Target, a phage tail protein from Sphingomonadales (possibly one domain of it): METPDPNQPQTDLQAQPEKAPVLEHVPLQEPIRRGTQVIASIDVRKPKAKELRGLTLQAIQQGEVNTMIALIPRITVPPLLPHEVEEMDPADLLSLGGAISGFFYTSADKEMLAKVLGQIEQETPNS

Starting binder, a 63-residue miniprotein: SEEESEEERRREIRRASLKYQMQRSPAQAFQRFRESGGNSEEDEERLFEEIKEIVKKYYKLMQ

Co-folded model of the target and the binder:
């Protein structure tokens, strides 16, 4: 018998303050219509490992269409349906792919980007 | 007016598009570097210069 007591209050998840999820806001060129509802922008959150299952980092970084159709519904707010992604304006699909790409920078990548930005700002400091 | 609102929306979309192009281009360069197996300081210097040129291009456009 190894079923934990299911009536326990949620003490297991109180140990860490939950940080707000990192969301990328993507305005759409072609709003998605669901009857009377119009979706003019989409928030994309950083995927968890379970949402990457079956997908490759290379396909995600390249914005491979079948991979985007599989991934986008799992990580968008509101969750998009696969057929909505299949019918999405190509420019909007590229924008979502770009937003997703940003989630996969390693710490080393971020450090190099920070150094690059620092040099550029020193070279063009005017406002 | 309606023309000013639509123009602001178009500018917002354009800024977002440039932002995401800026994110994708460095990501692709980092990925190519990892796939090449490069790990020398010479390879990293070359990557740094490539990333700098990409970011300068978009940094200027976002002004």
């Amino acid at each position: 018998m190894e079923t934990p007591d299911p009536n326990q209050p949620q003490t297991d998840l109180q140990a860490q303050p939950e940080k707000a999820p990192v969301l990328e806001h993507v305005p759409l060129q072609e709003p998605i219509r669901r009857g009377t509802q119009v979706i003019a922008s989409i928030d994309v959150r950083k995927p968890k490992a379970k949402e990457l299952r079956g997908l490759t980092l290379q396909a995600i970084q390249q914005g491979e269409v079948n991979t985007m159709i599989a991934l986008i519904p799992r990580i968008t707010v509101p969750p998009l349906l696969p057929h909505e992604v299949e019918e999405m304006d190509p420019a909007d699909l590229l924008s979502l792919g770009g937003a997703i790409s940003g989630f996969f920078y390693t710490s080393a990548d971020k450090e190099m980007l920070a150094k690059v930005l620092g040099q550029i700002e020193q070279e063009t400091p005017n406002s | 007016s309606e023309e000013e609102s639509e123009e602001e929306r178009r500018r917002e979309i354009r800024r977002a598009s440039l932002k995401y192009q800026m994110q994708r281009s460095p990501a692709q360069a980092f990925q190519r570097f990892r796939e090449s197996g490069g790990n020398s300081e010479e390879d990293e210097e070359r990557l740094f210069e490539e990333i700098k040129e990409i970011v300068k291009k978009y940094y200027k456009l976002m002004q």

The binder's first helix runs from a target strand (Glu24 to Pro27) past Gly98 to Tyr105. Its second lies along the target helix bearing Met112, Val116 and Ile120. Nothing here is measured in a laboratory: structures and outcomes are all computed. Each variant is built from, and compared with, the best design so far, called the reference. Replacements are always in the binder.

Are p.Arg9Pro, p.Glu12Asn, p.Tyr20Asn and p.Phe48Trp together likely to strengthen binding? Arg9, Glu12 and Tyr20 contact the target's strand region, and Phe48 rests against target Met112, Lys115, Val116 and Gln119.

Result: No, predicted binding is far weaker, with no reliable placement. Proline may disrupt the first helix, but no replacement can be singled out.

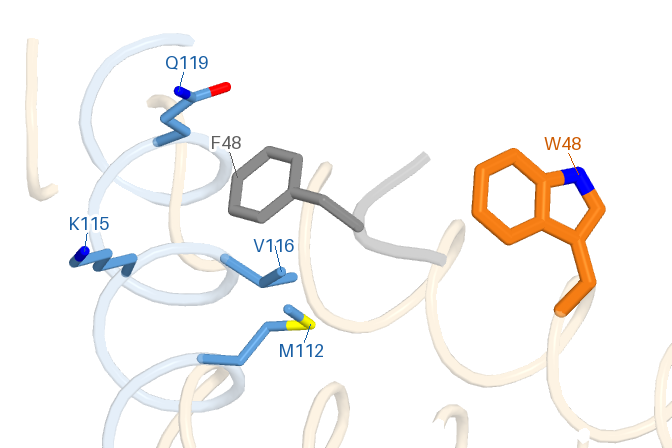
The p.Phe48Trp replacement, overlaid on the reference pose beside target Met112, Lys115, Val116 and Gln119, with the old side chain gray, the new orange and target residues blue. Each close-up shows one of several predicted models, with close polar atoms joined by dashes; only those that persist from model to model count as bonds in the text.

In what direction, if any, would p.Ala27Ser with p.Phe30Ile move binding? Both original residues touch target Tyr105, and Phe30 also covers Asp109, Met112 and Leu113.

Result: Downward, in the prediction. Ser27 keeps alanine's contacts, but Ile30 misses Met112 and Leu113, suggesting that it covers too little of this hydrophobic patch.

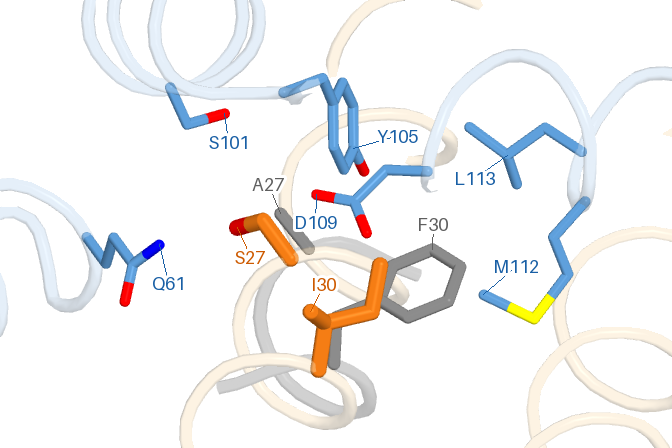
The p.Ala27Ser and p.Phe30Ile replacements near target Tyr105, Asp109, Met112 and Leu113.

Does the p.Ser17Gln variant lose affinity? Ser17, on the first helix, has no consistent target contact.

Result: No, it gains predicted affinity and becomes the reference. Gln17 hydrogen-bonds to target Gln29, probably because the longer side chain spans a gap that serine cannot.

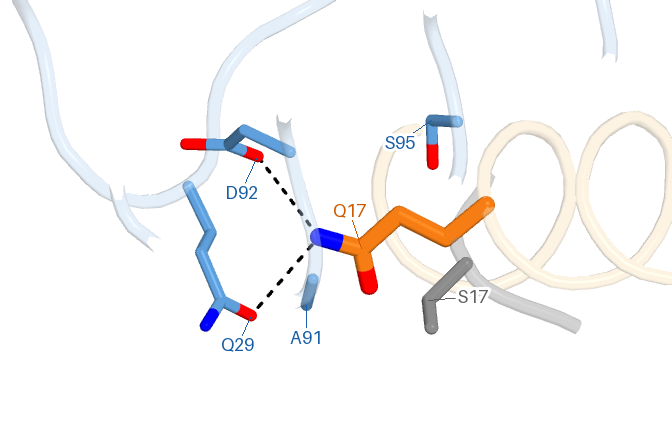
The p.Ser17Gln replacement near target Gln29, Asp92 and Ser95.

Could you say whether p.Tyr20Glu with p.Lys52Phe is favourable? Tyr20 hydrogen-bonds to target Glu24 and the His25 backbone. Lys52, on the second helix, hydrogen-bonds to target Gln119 and forms a salt bridge with Glu123.

Result: No, it is predicted to be strongly unfavourable, and no dependable complex emerges. Glu20 might repel target Glu24, while phenylalanine cannot make lysine's polar bonds.

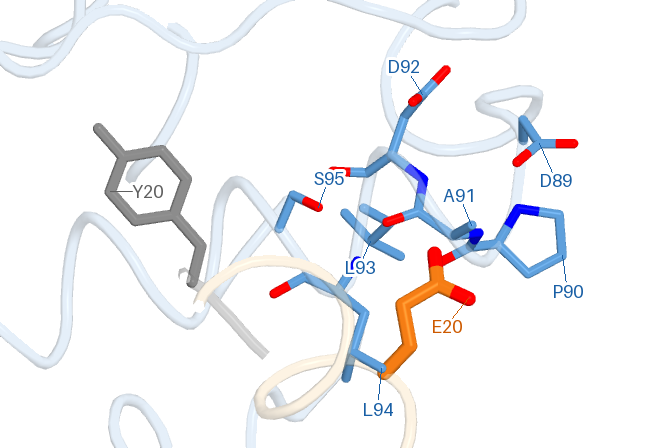
The p.Tyr20Glu replacement, overlaid on the reference pose near target Asp89, Asp92 and Ser95.

Should we expect p.Tyr20Ala with p.Ala27Ser to leave binding intact, or change it? Tyr20 bridges the target strand and Ser95, Gly98 and Ala99, while Ala27 sits against Tyr105.

Result: Predicted binding stays about intact, and the reference stands. Ala20 keeps only target Ser95 and Gly98, while Ser27 adds a hydrogen bond to Gln61. Either the ring is dispensable or serine compensates.

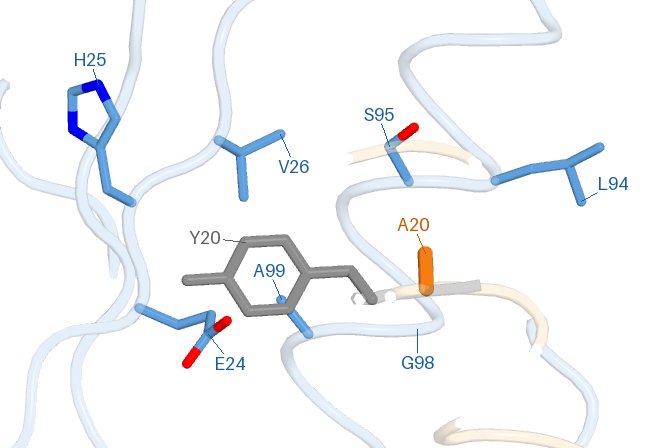
The p.Tyr20Ala replacement near target Glu24, Ser95 and Gly98.

Is p.Tyr20Arg with p.Ala27Ser likely to strengthen binding? Again, Tyr20 hydrogen-bonds to target Glu24 and His25, and Ala27 touches Tyr105.

Result: Yes, by prediction, and both replacements enter the reference. Arg20 forms a salt bridge with target Glu24, keeps the His25 backbone bond and lies across Ser95, Gly98 and Ala99. Only position 20 differs from the previous variant, so arginine's charge and reach probably help.

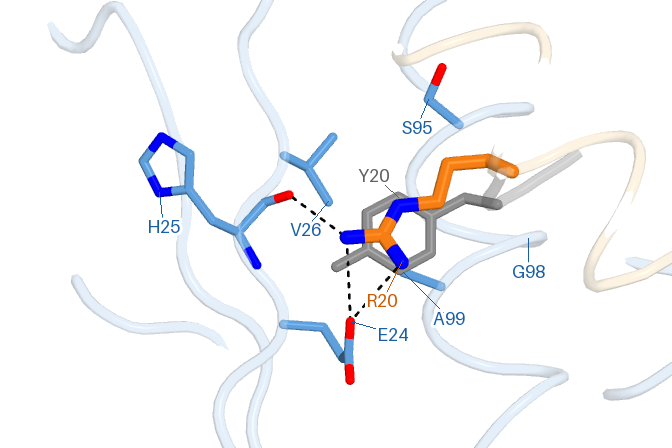
The p.Tyr20Arg replacement near target Glu24, His25, Ser95 and Ala99.

Which way, if at all, would p.Gln31Leu move binding? Gln31, on the first helix, has no lasting target partner.

Result: Predicted binding moves downward. Leu31 gains contact with target Gln58 and Gln61, while binder Arg24 slips off Gly98 and Pro26 off Tyr105. A hydrophobic side chain may suit this polar surface poorly.

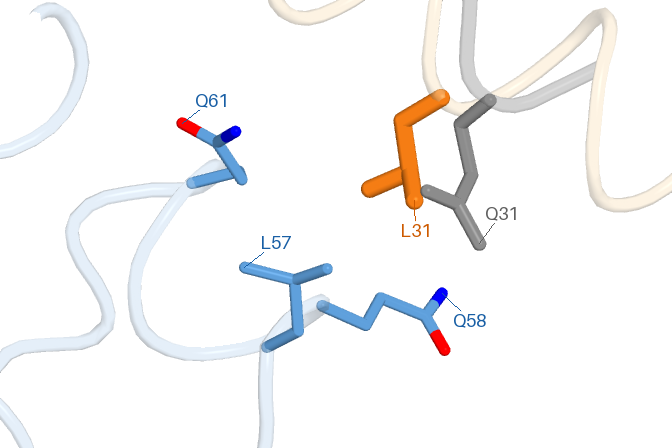
The p.Gln31Leu replacement near target Leu57, Gln58 and Gln61.

Does a variant with p.Ala16Ser, p.Arg24Leu, p.Lys52Phe and p.Tyr59Leu lose affinity? Ala16 touches target Pro27, Arg24 bonds to the Gln61 and Gln62 backbones, Lys52 pairs with Glu123, and Tyr59 leans on Ile120.

Result: Yes, much predicted affinity is lost, and the binder finds no convincing position. Both variants carrying Phe52 fare this way, which casts suspicion on it without isolating it.

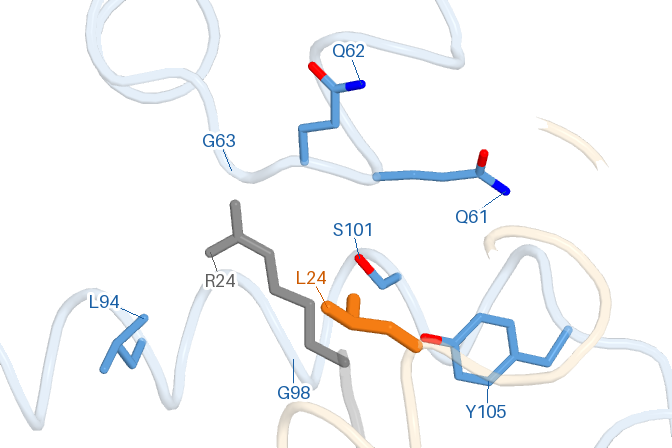
The p.Arg24Leu replacement near target Gln61, Gln62 and Gly98.

Is p.Arg20Ala with p.Pro26Gln a favourable change? Arg20 pairs with target Glu24, and Pro26 rests on target Tyr105 and Leu113.

Result: It is computed to be neutral, so the reference stays. Ala20 gives up the salt bridge, but binder Lys19 takes it over, and Gln26 hydrogen-bonds to target Tyr105. These gains may offset the loss.

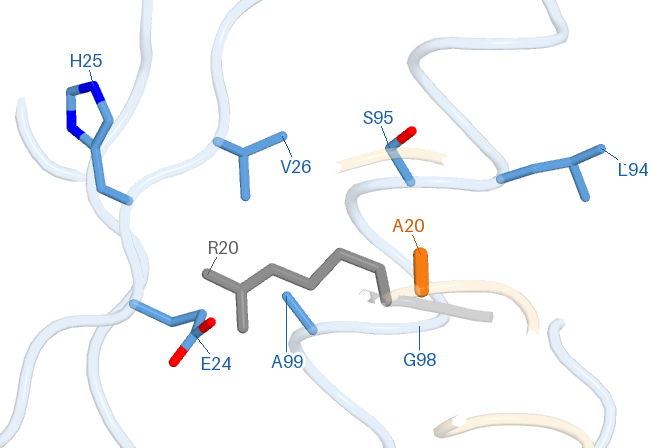
The p.Arg20Ala replacement near target Glu24, Ser95 and Gly98.

Should p.Arg24Lys with p.Phe30Tyr leave binding intact, or change it? Arg24 bonds to the target backbone at Gln61 and Gln62, and Phe30 covers Tyr105, Asp109, Met112 and Leu113.

Result: Predicted binding changes greatly for the worse, leaving no trustworthy arrangement. Tyrosine's hydroxyl may be awkward to bury, though either replacement could be responsible.

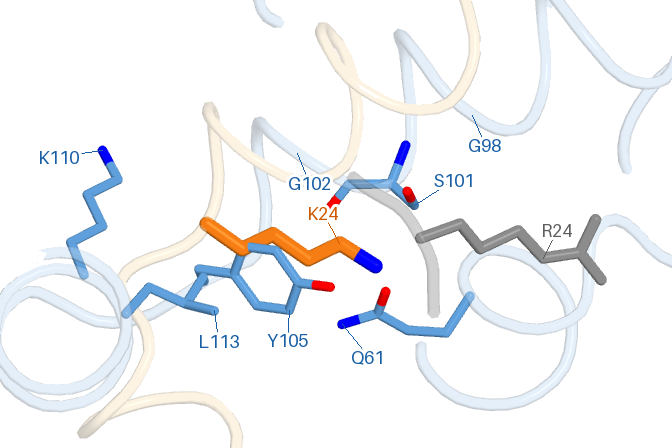
The p.Arg24Lys replacement, overlaid on the reference pose near target Gln61, Gly98 and Tyr105.

Are p.Ile13Val, p.Arg24Leu, p.Pro26Asn and p.Ile51Val likely to strengthen binding? Ile13 touches target Gln29, Arg24 bonds to Gln61 and Gln62, Pro26 meets Tyr105 and Leu113, and Ile51 meets Val116.

Result: Yes, binding is predicted to strengthen, and all four are carried forward. Val13 touches target Pro27 as well as Gln29, Val51 keeps Val116, and Leu24 and Asn26 only graze the target. Binder Ser27 and Gln28 now bond to the Gln61 and Gln62 backbones. The first helix may settle better, but the credit cannot be divided.

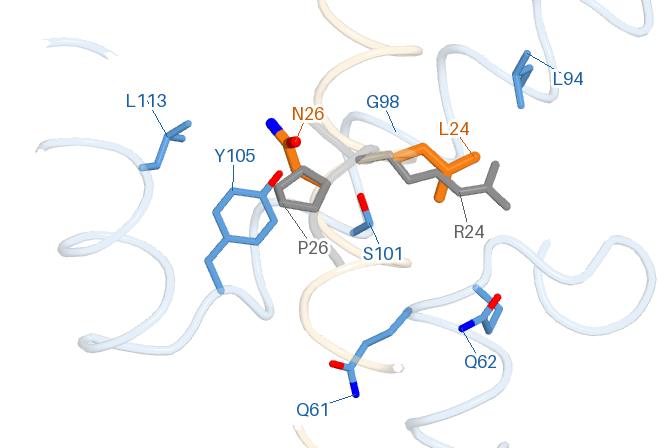
The p.Arg24Leu and p.Pro26Asn replacements near target Gln61, Gln62, Tyr105 and Leu113.

In what direction, if any, would p.Phe30Asp with p.Gln31Leu move binding? Phe30 lies against target Tyr105, Asp109 and Met112, while Gln31 brushes Gln58, Gln61 and Gln62.

Result: Sharply downward in the prediction, with no credible docking. Aspartate would remove the aromatic cover and put negative charge beside target Asp109, and Leu31 is already unfavourable alone.

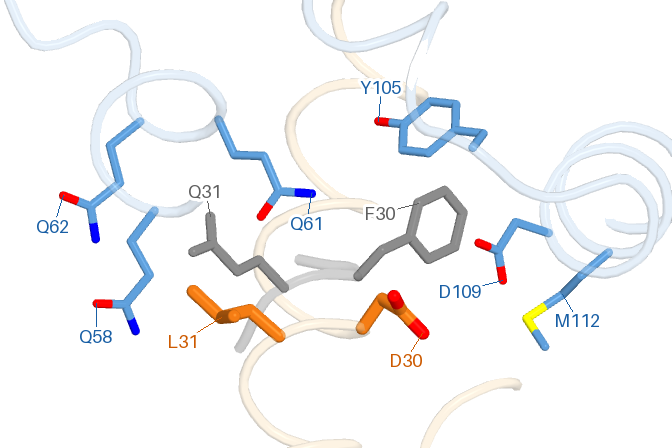
The p.Phe30Asp and p.Gln31Leu replacements near target Gln61, Tyr105, Asp109 and Met112.

Does the p.Val55Ala variant lose affinity? Val55, on the second helix, sits against target Val116 and Ile120.

Result: No, predicted affinity is preserved, and the reference stands. Ala55 hardly reaches either residue, suggesting that this contact contributes little or that others compensate.

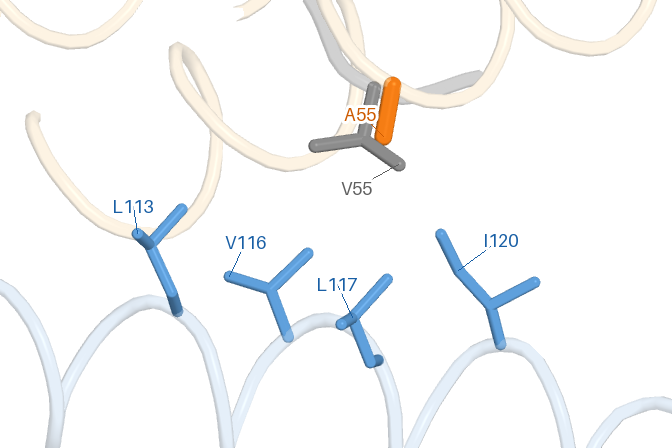
The p.Val55Ala replacement near target Val116, Leu117 and Ile120.

Would you call p.Phe30Trp favourable? Phe30 touches target Tyr105, Asp109 and Met112.

Result: It is modelled as neutral and is not kept. Trp30 retains those partners and adds target Leu113. The patch seems to accept a larger ring without rewarding it.

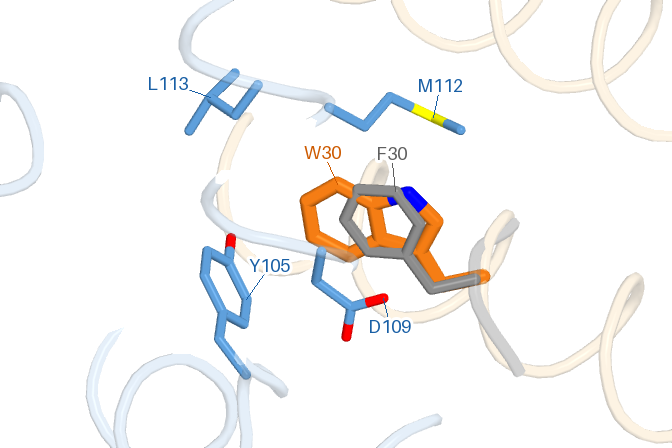
The p.Phe30Trp replacement near target Tyr105, Asp109, Met112 and Leu113.

Should we expect p.Glu3Phe to leave binding intact, or change it? Glu3, near the start of the first helix, has no regular target contact.

Result: Predicted binding is left intact, and the reference stays. Phe3 finds no partner either, probably because it is too distant.

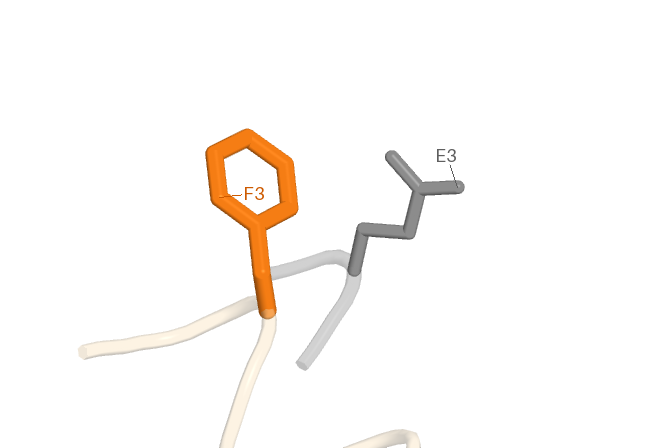
The p.Glu3Phe replacement, with no target residue close enough to be drawn.

Is p.Asn26Phe likely to strengthen binding? Asn26 only skims target Tyr105 and Leu113.

Result: No, it is predicted to be neutral and is not adopted. Phe26 presses against both, but binder Lys56 and Tyr59 lose contacts along the second helix, perhaps cancelling the gain.

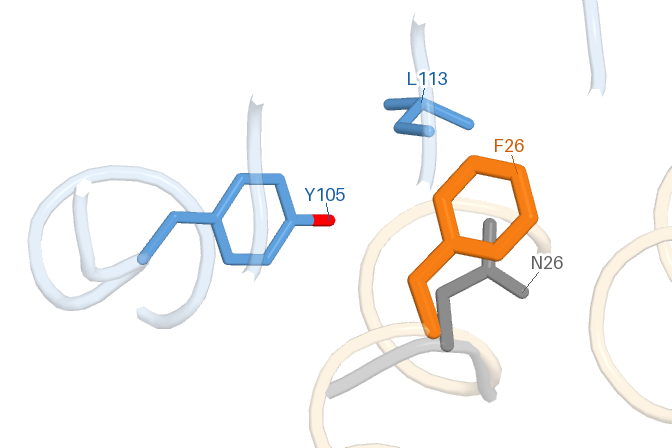
The p.Asn26Phe replacement near target Tyr105 and Leu113.

Which way, if at all, would p.Val51Phe move binding? Val51, on the second helix, touches target Val116.

Result: Downward, as modelled. Phe51 also reaches target Met112 and Leu113, but binder Phe30 and Phe48 lose Met112, and Lys52 loses its Gln119 hydrogen bond. The ring probably crowds its neighbours.

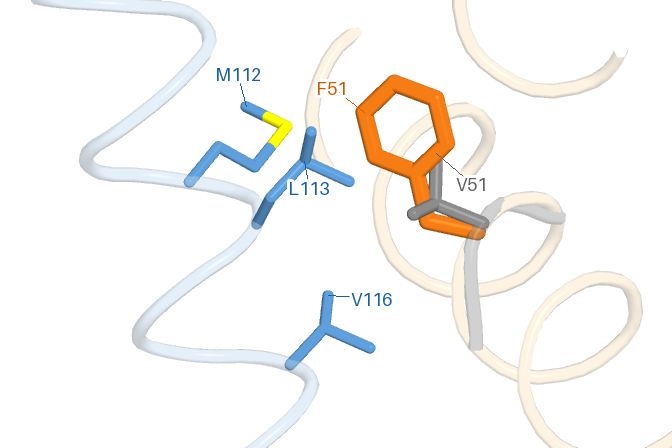
The p.Val51Phe replacement near target Met112, Leu113 and Val116.

The best design carries p.Ile13Val, p.Ser17Gln, p.Tyr20Arg, p.Arg24Leu, p.Pro26Asn, p.Ala27Ser and p.Ile51Val. It is predicted to bind far better than the starting binder, with a confidently modelled interface.

Final binder: SEEESEEERRREVRRAQLKRQMQLSNSQAFQRFRESGGNSEEDEERLFEEVKEIVKKYYKLMQ

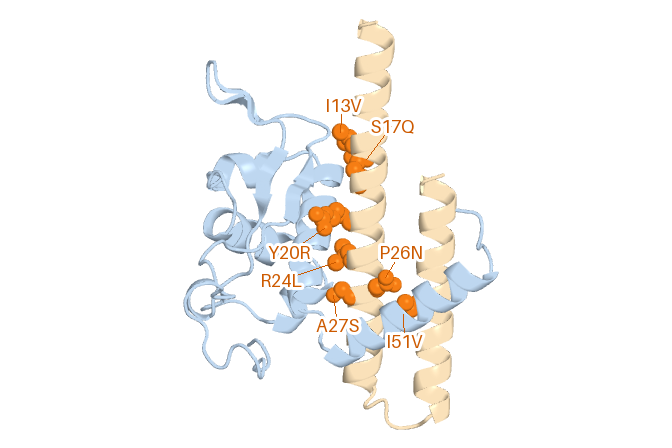
The whole final complex, with the target pale blue, the binder pale orange and side chains that differ from the start as orange spheres.

For this target, the predictions favour a hydrophobic centre with polar partners around it. Binder position 30 suits phenylalanine or tryptophan against target Tyr105 and Met112. Binder Leu47 and Phe48 also cover Met112, and position 51 suits a modest aliphatic side chain against Val116. Around this centre, binder Gln17 reaches target Gln29, Arg20 pairs with Glu24, Ser27 and Gln28 bond to the backbone at Gln61 and Gln62, Arg34 pairs with Asp109, and Lys52 and Lys56 pair with Glu123. Positions 3, 26 and 55 appear tolerant.

The predictions argue against leucine at binder position 31 and phenylalanine at 51. Less certainly, because these are tried only in combinations, they also discourage acidic residues at 20 or 30, isoleucine or tyrosine at 30, and phenylalanine at 52. Extra contacts seem to help little when they cost neighbouring residues their own.